# Fitting an antibody to a bacterial DUF190 domain-containing protein

A surface that mixes charged and nonpolar groups poses a chemical problem: a binder must cover the nonpolar patches without stripping water from charges for which it offers no partner. This site on a bacterial DUF190 domain-containing protein is such a surface, with valines and aromatic rings lying among glutamates and lysines on helices, strands and loops.

Target sequence: MKIQKIKNYYKSMSKTKPDKLLVLFEDLAEKMNINIVQGKGDFQGGMCSVNDESYIVLNKLKPVDQRLAVLVREFSRLNLKNIFVQPILREYISNTQQELL

Starting antibody Fv: VH: EVQLVQSGAEVKKPGSSVKVSCKASGGTSISPILSWVRQAPGQGLEWMGVILLGVGVTDYAQKFQGRVTITADESTSTAYMELSSLRSEDTAVYYCARKYKSTAPRRLDYWGQGTLVTVSS VL: NFMLTQPHSVSESPGKTVTISCTRSSGSIGLGLIQWYQQRPGSAPTTVIYRNNERPSGVPDRFSGSIDSSSNSASLTISGLKTEDEADYYCQSSDSKQGQLVFGGGTKLTVL

The prefixes H: and L: mark the antibody's heavy and light chains, and unprefixed residues belong to the target. Numbering runs sequentially along each chain. All structures and outcomes here come from computational prediction and assessment of the interface, not from measurement. Each variant is compared with the parent sequence, meaning the best design so far.

## Serine in place of H:Asp59

In CDR-H2, H:Asp59 lies against Lys60 of a target loop and forms a salt bridge with it. With serine here, predicted binding is greatly reduced. The calculation cannot place the antibody reliably, so the explanation is an inference: a neutral hydroxyl probably cannot replace the carboxylate as the lysine's partner.

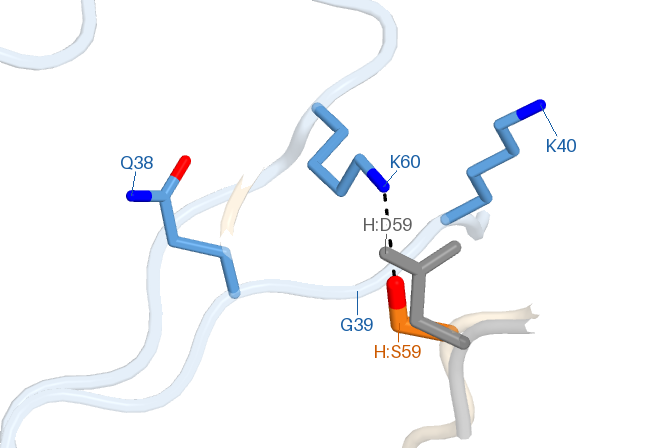
Serine (orange) in place of H:Asp59 (gray), with target residues Gln38, Gly39, Lys40 and Lys60 in blue. Only one of the repeated predictions is pictured each time, with dashes for its possible hydrogen bonds; the text goes by what most predictions agree on, which may be fewer bonds.

## Glutamine in place of H:Thr103

H:Thr103, in CDR-H3, only grazes Asn33. Glutamine leaves predicted binding essentially unchanged and is not kept. The longer side chain makes the same marginal contact, suggesting that neither residue contributes much.

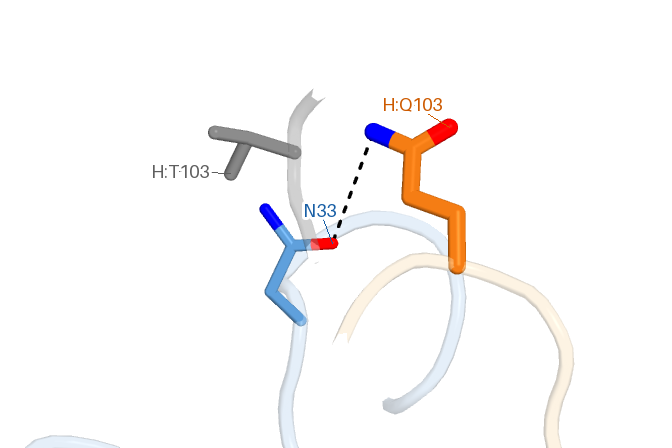
Glutamine in place of H:Thr103 near target Asn33, with the parent antibody superimposed on the new pose.

## Threonine in place of H:Asp59 and glycine in place of L:Ser94

This variant changes both the partner of Lys60 and a CDR-L3 serine that brushes Glu26. It comes out behind in the prediction, with no dependable binding geometry. Loss of the salt bridge is a plausible cause, although glycine may also loosen its loop.

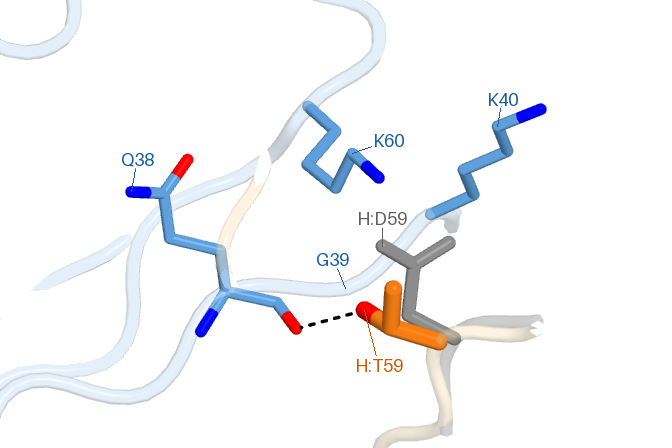
Threonine in place of H:Asp59, with target Gln38, Gly39, Lys40 and Lys60.

## Asparagine in place of H:Ser102

H:Ser102, in CDR-H3, has no consistent contact with the target. Asparagine is expected to help, and it enters the parent sequence. The residue now makes a backbone hydrogen bond to Glu53, so asparagine may act by favoring a loop shape that presents the main chain to the target.

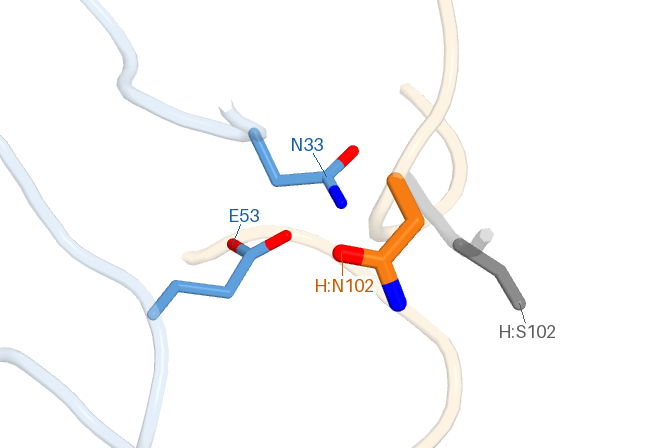
Asparagine in place of H:Ser102, with target Asn33 and Glu53.

## Glutamate in place of H:Asp59

Glutamate retains the charge that pairs with Lys60 and adds a methylene group. The edit is strongly disfavored by the calculation, which again finds no reliable placement. Taken with serine and threonine, this suggests that the position needs both a negative charge and aspartate's short reach.

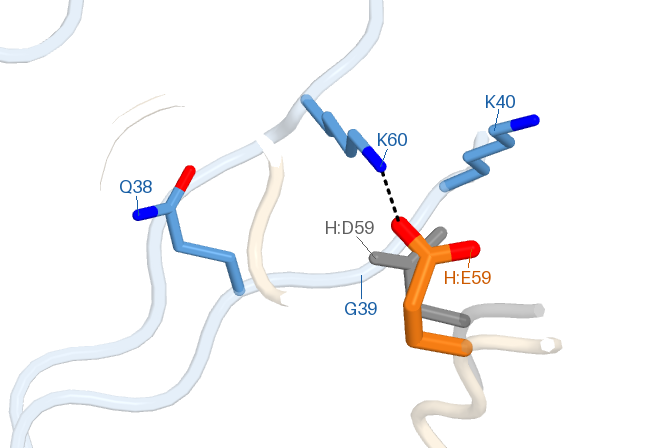
Glutamate in place of H:Asp59, with target Gln38, Gly39, Lys40 and Lys60.

## Serine in place of H:Ala104 and leucine in place of L:Ser96

H:Ala104, in CDR-H3, just reaches Glu30. L:Ser96, in CDR-L3, rests against Leu22, hydrogen-bonds to Glu26 and makes a backbone hydrogen bond to Gln38. Predicted binding is about the same with both edits, and the parent sequence stands.

The new serine hydrogen-bonds to Glu30. The leucine keeps the backbone bond and covers Leu22, Val23 and Glu26, but gives up the hydrogen bond to Glu26. Elsewhere, the heavy chain gains contact with Asn33 and Asn35, while L:Lys97 leaves Asp19. Gains and losses may cancel.

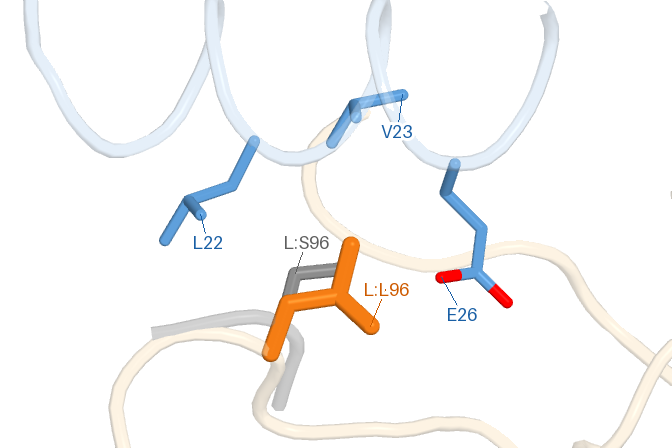
Leucine in place of L:Ser96, with target Leu22, Val23 and Glu26.

## Isoleucine in place of H:Val57 and leucine in place of L:Gln98

H:Val57, in CDR-H2, sits against the target's Gly39, Phe43 and Val57, while L:Gln98, in CDR-L3, makes a backbone hydrogen bond to Lys60. The variant comes out level in the prediction and is set aside. These contacts persist, probably because isoleucine resembles valine and a backbone bond can survive a change of side chain.

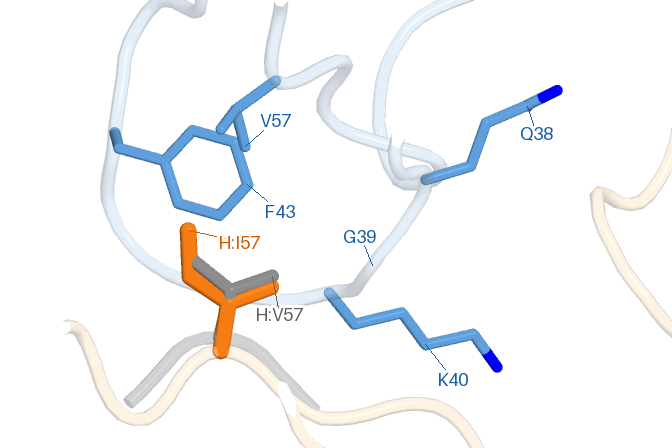
Isoleucine in place of H:Val57, with target residues including Gly39, Phe43 and Val57.

## Methionine in place of L:Gly99

L:Gly99, in CDR-L3, makes only glancing contact with Gln38. Methionine is computed to be unfavorable. It reaches Glu26, Ile36 and Gln38, and its loop neighbors gain contacts, although L:Leu31 loses touch with Lys20. The contacts do not readily explain the result; the added bulk may strain a loop suited to glycine.

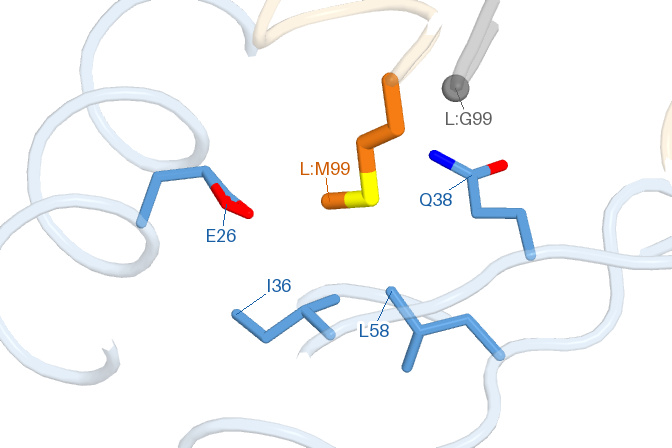
Methionine in place of L:Gly99, with target Glu26, Ile36, Gln38 and Leu58.

## Isoleucine in place of H:Ser31

In CDR-H1, H:Ser31 hydrogen-bonds to Tyr55. Isoleucine here is expected to hurt. It finds no lasting contact, and the hydrogen bonds from H:Lys101 to the Asn51 backbone and from H:Asn102 to Glu53 also disappear. The small hydroxyl side chain appears to support a wider polar network.

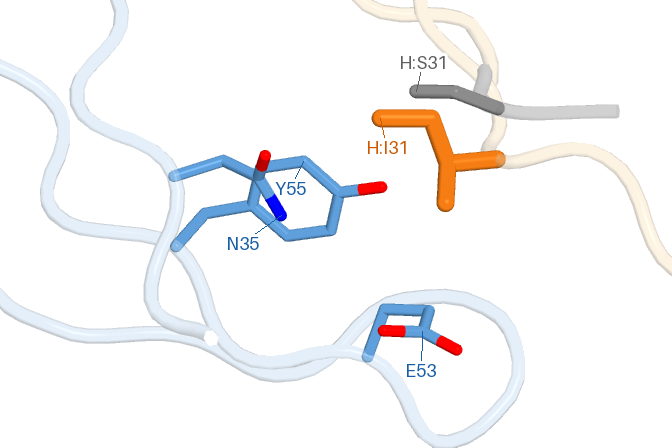
Isoleucine in place of H:Ser31, with target Asn35, Glu53 and Tyr55.

## Leucine in place of L:Lys97

L:Lys97, in CDR-L3, lies against Asp19, Leu22 and Val64 and makes a backbone hydrogen bond to Arg67. Leucine is favored by the calculation and is carried forward. It retains these contacts except Asp19, while H:Ile33 gains contact with Asn35 and H:Asp59 with Gly39. Leucine probably suits this nonpolar patch between helices, and it removes a positive charge near Arg67.

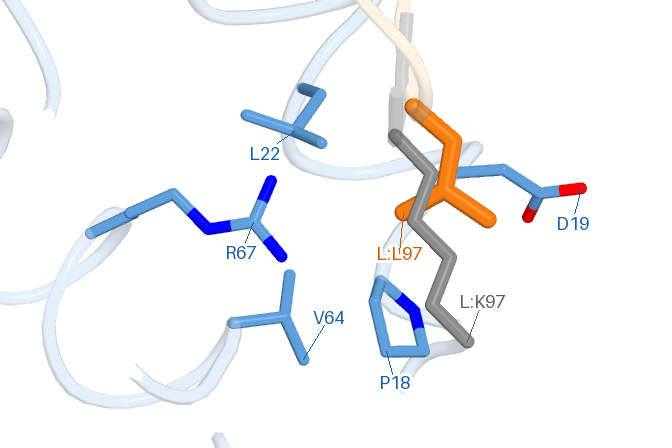
Leucine in place of L:Lys97, with target Pro18, Asp19, Leu22, Val64 and Arg67.

## Leucine in place of H:Ile33

H:Ile33, in CDR-H1, meets Asn35, Val37 and Tyr55 on the target's strands. With its isomer leucine, predicted binding is improved, and the edit joins the parent sequence. Leucine keeps Val37 and Tyr55 but leaves Asn35. Moving the branch point one carbon outward may let it fit the valine and the aromatic ring more comfortably.

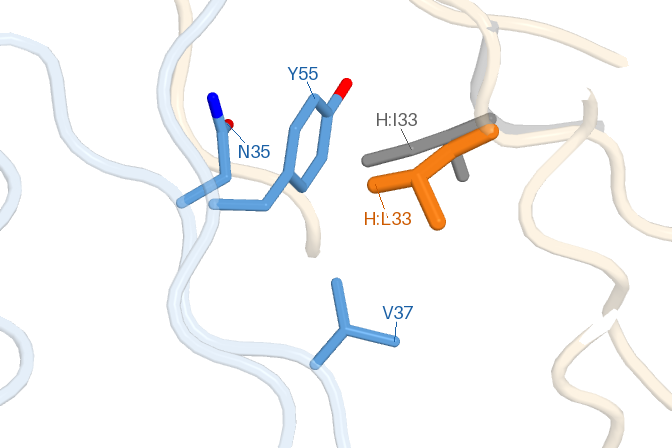
Leucine in place of H:Ile33, with target Asn35, Val37 and Tyr55.

## Valine in place of H:Thr58 and threonine in place of L:Ser96

H:Thr58, in CDR-H2, bonds backbone to backbone with Lys40, while L:Ser96 touches Leu22 and hydrogen-bonds to Glu26 and Gln38. Together the edits come out behind in the prediction.

The backbone bonds survive. The new threonine adds contact with Val23 but lacks the hydrogen bond to Glu26, and L:Leu31 leaves Lys20. The earlier leucine variant also lacked the Glu26 bond without a net penalty, so that loss is an incomplete explanation, and either edit could be responsible.

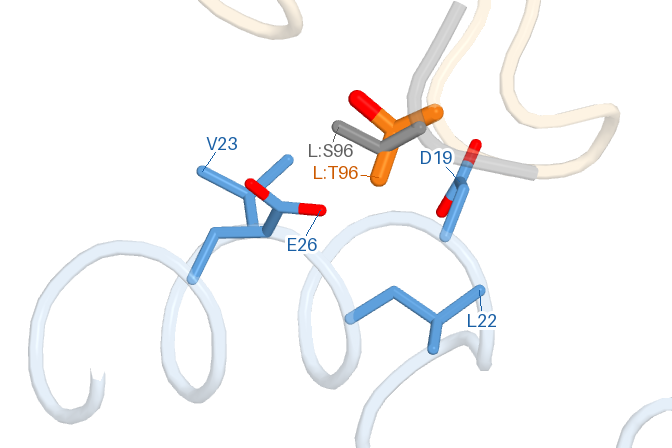
Threonine in place of L:Ser96, with target Asp19, Leu22, Val23 and Glu26.

## Threonine in place of H:Pro105 and aspartate in place of L:Leu31

H:Pro105, in CDR-H3, rests on Asn35, and L:Leu31, in CDR-L1, on Lys20 and Val23. The pair of edits is computed to be favorable, and both are kept.

Threonine hydrogen-bonds to Glu30, while aspartate forms a salt bridge with Lys20 and still touches Val23. H:Ala104 settles against Glu30, Asn33 and Ile34, though L:Leu97 leaves Val64. Better pairing with the helix's charges may explain the gain, but neither edit can be credited alone.

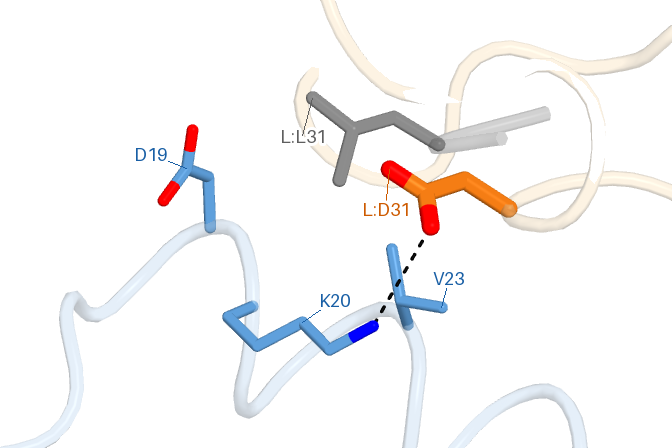
Aspartate in place of L:Leu31, with target Asp19, Lys20 and Val23.

## Serine in place of L:Asp31

L:Asp31 now pairs with Lys20 and touches Val23. With serine, predicted binding is essentially unchanged, so the parent sequence retains aspartate. Serine keeps only the Val23 contact. The salt bridge therefore seems dispensable, and the preceding gain may stem from H:Thr105, from having a small polar residue here, or from both.

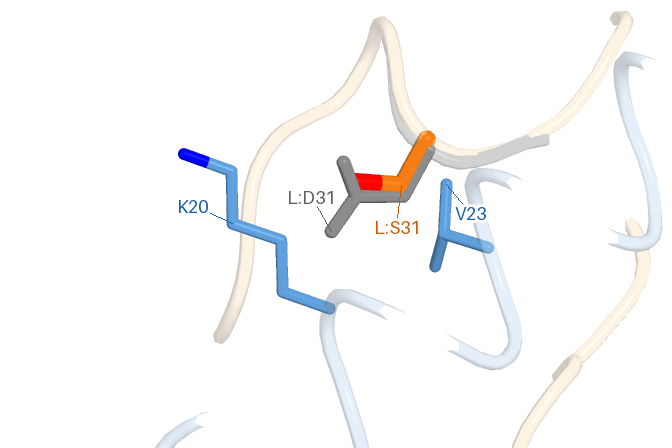
Serine in place of L:Asp31, with target Lys20 and Val23.

## Phenylalanine in place of H:Leu33

H:Leu33 fits against Val37 and Tyr55, and phenylalanine offers a larger, aromatic side chain. Predicted binding is sharply reduced, and leucine stays. The ring touches Val37 but loses Tyr55, suggesting that shape matters here as well as nonpolar character.

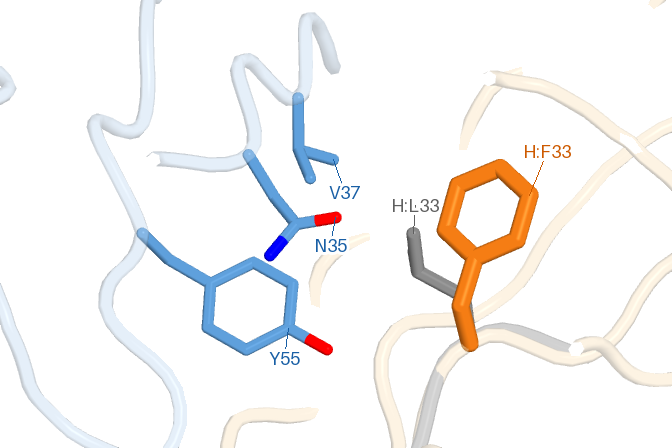
Phenylalanine in place of H:Leu33, with target Asn35, Val37 and Tyr55.

## What this target wants from a binder

The best design differs from the start by H:Leu33, H:Asn102, H:Thr105, L:Asp31 and L:Leu97. It comes out far ahead of the start in the prediction, with a confidently modelled interface.

Final sequence: VH: EVQLVQSGAEVKKPGSSVKVSCKASGGTSISPLLSWVRQAPGQGLEWMGVILLGVGVTDYAQKFQGRVTITADESTSTAYMELSSLRSEDTAVYYCARKYKNTATRRLDYWGQGTLVTVSS VL: NFMLTQPHSVSESPGKTVTISCTRSSGSIGDGLIQWYQQRPGSAPTTVIYRNNERPSGVPDRFSGSIDSSSNSASLTISGLKTEDEADYYCQSSDSLQGQLVFGGGTKLTVL

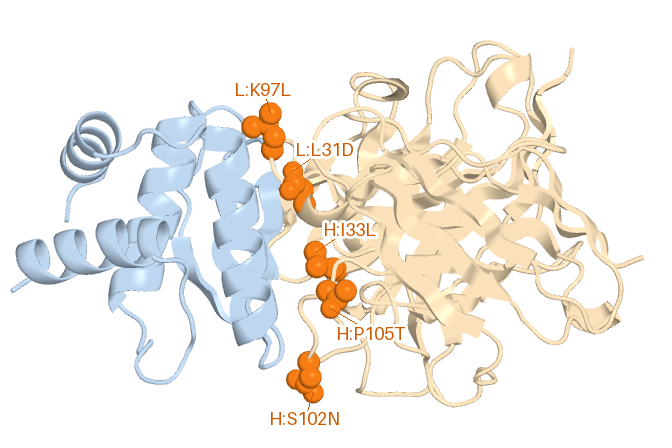
The final complex, with the target pale blue, the antibody pale orange and side chains that differ from the start as orange spheres.

Along the target's strands and loops, the predictions favor precise fit: aspartate at H:59 opposite Lys60, leucine at H:33 against Val37 and Tyr55, a small hydroxyl side chain at H:31 beside Tyr55, and asparagine at H:102 near Glu53. H:Pro32, H:Leu52 and H:Val57 supply further nonpolar contact.

Along the helices, they favor leucine at L:97 against Leu22, and threonine at H:105 near Glu30 combined with aspartate or serine at L:31. Modelled salt bridges from H:Lys99 to Glu53 and from L:Arg51 to Glu30 also span the interface, although no variant tests them.

The predictions disfavor neutralizing or lengthening H:Asp59, placing phenylalanine at H:33, and putting bulky nonpolar groups at H:31 or L:99. Matching size, shape and polarity is expected to help more than simply adding contacts.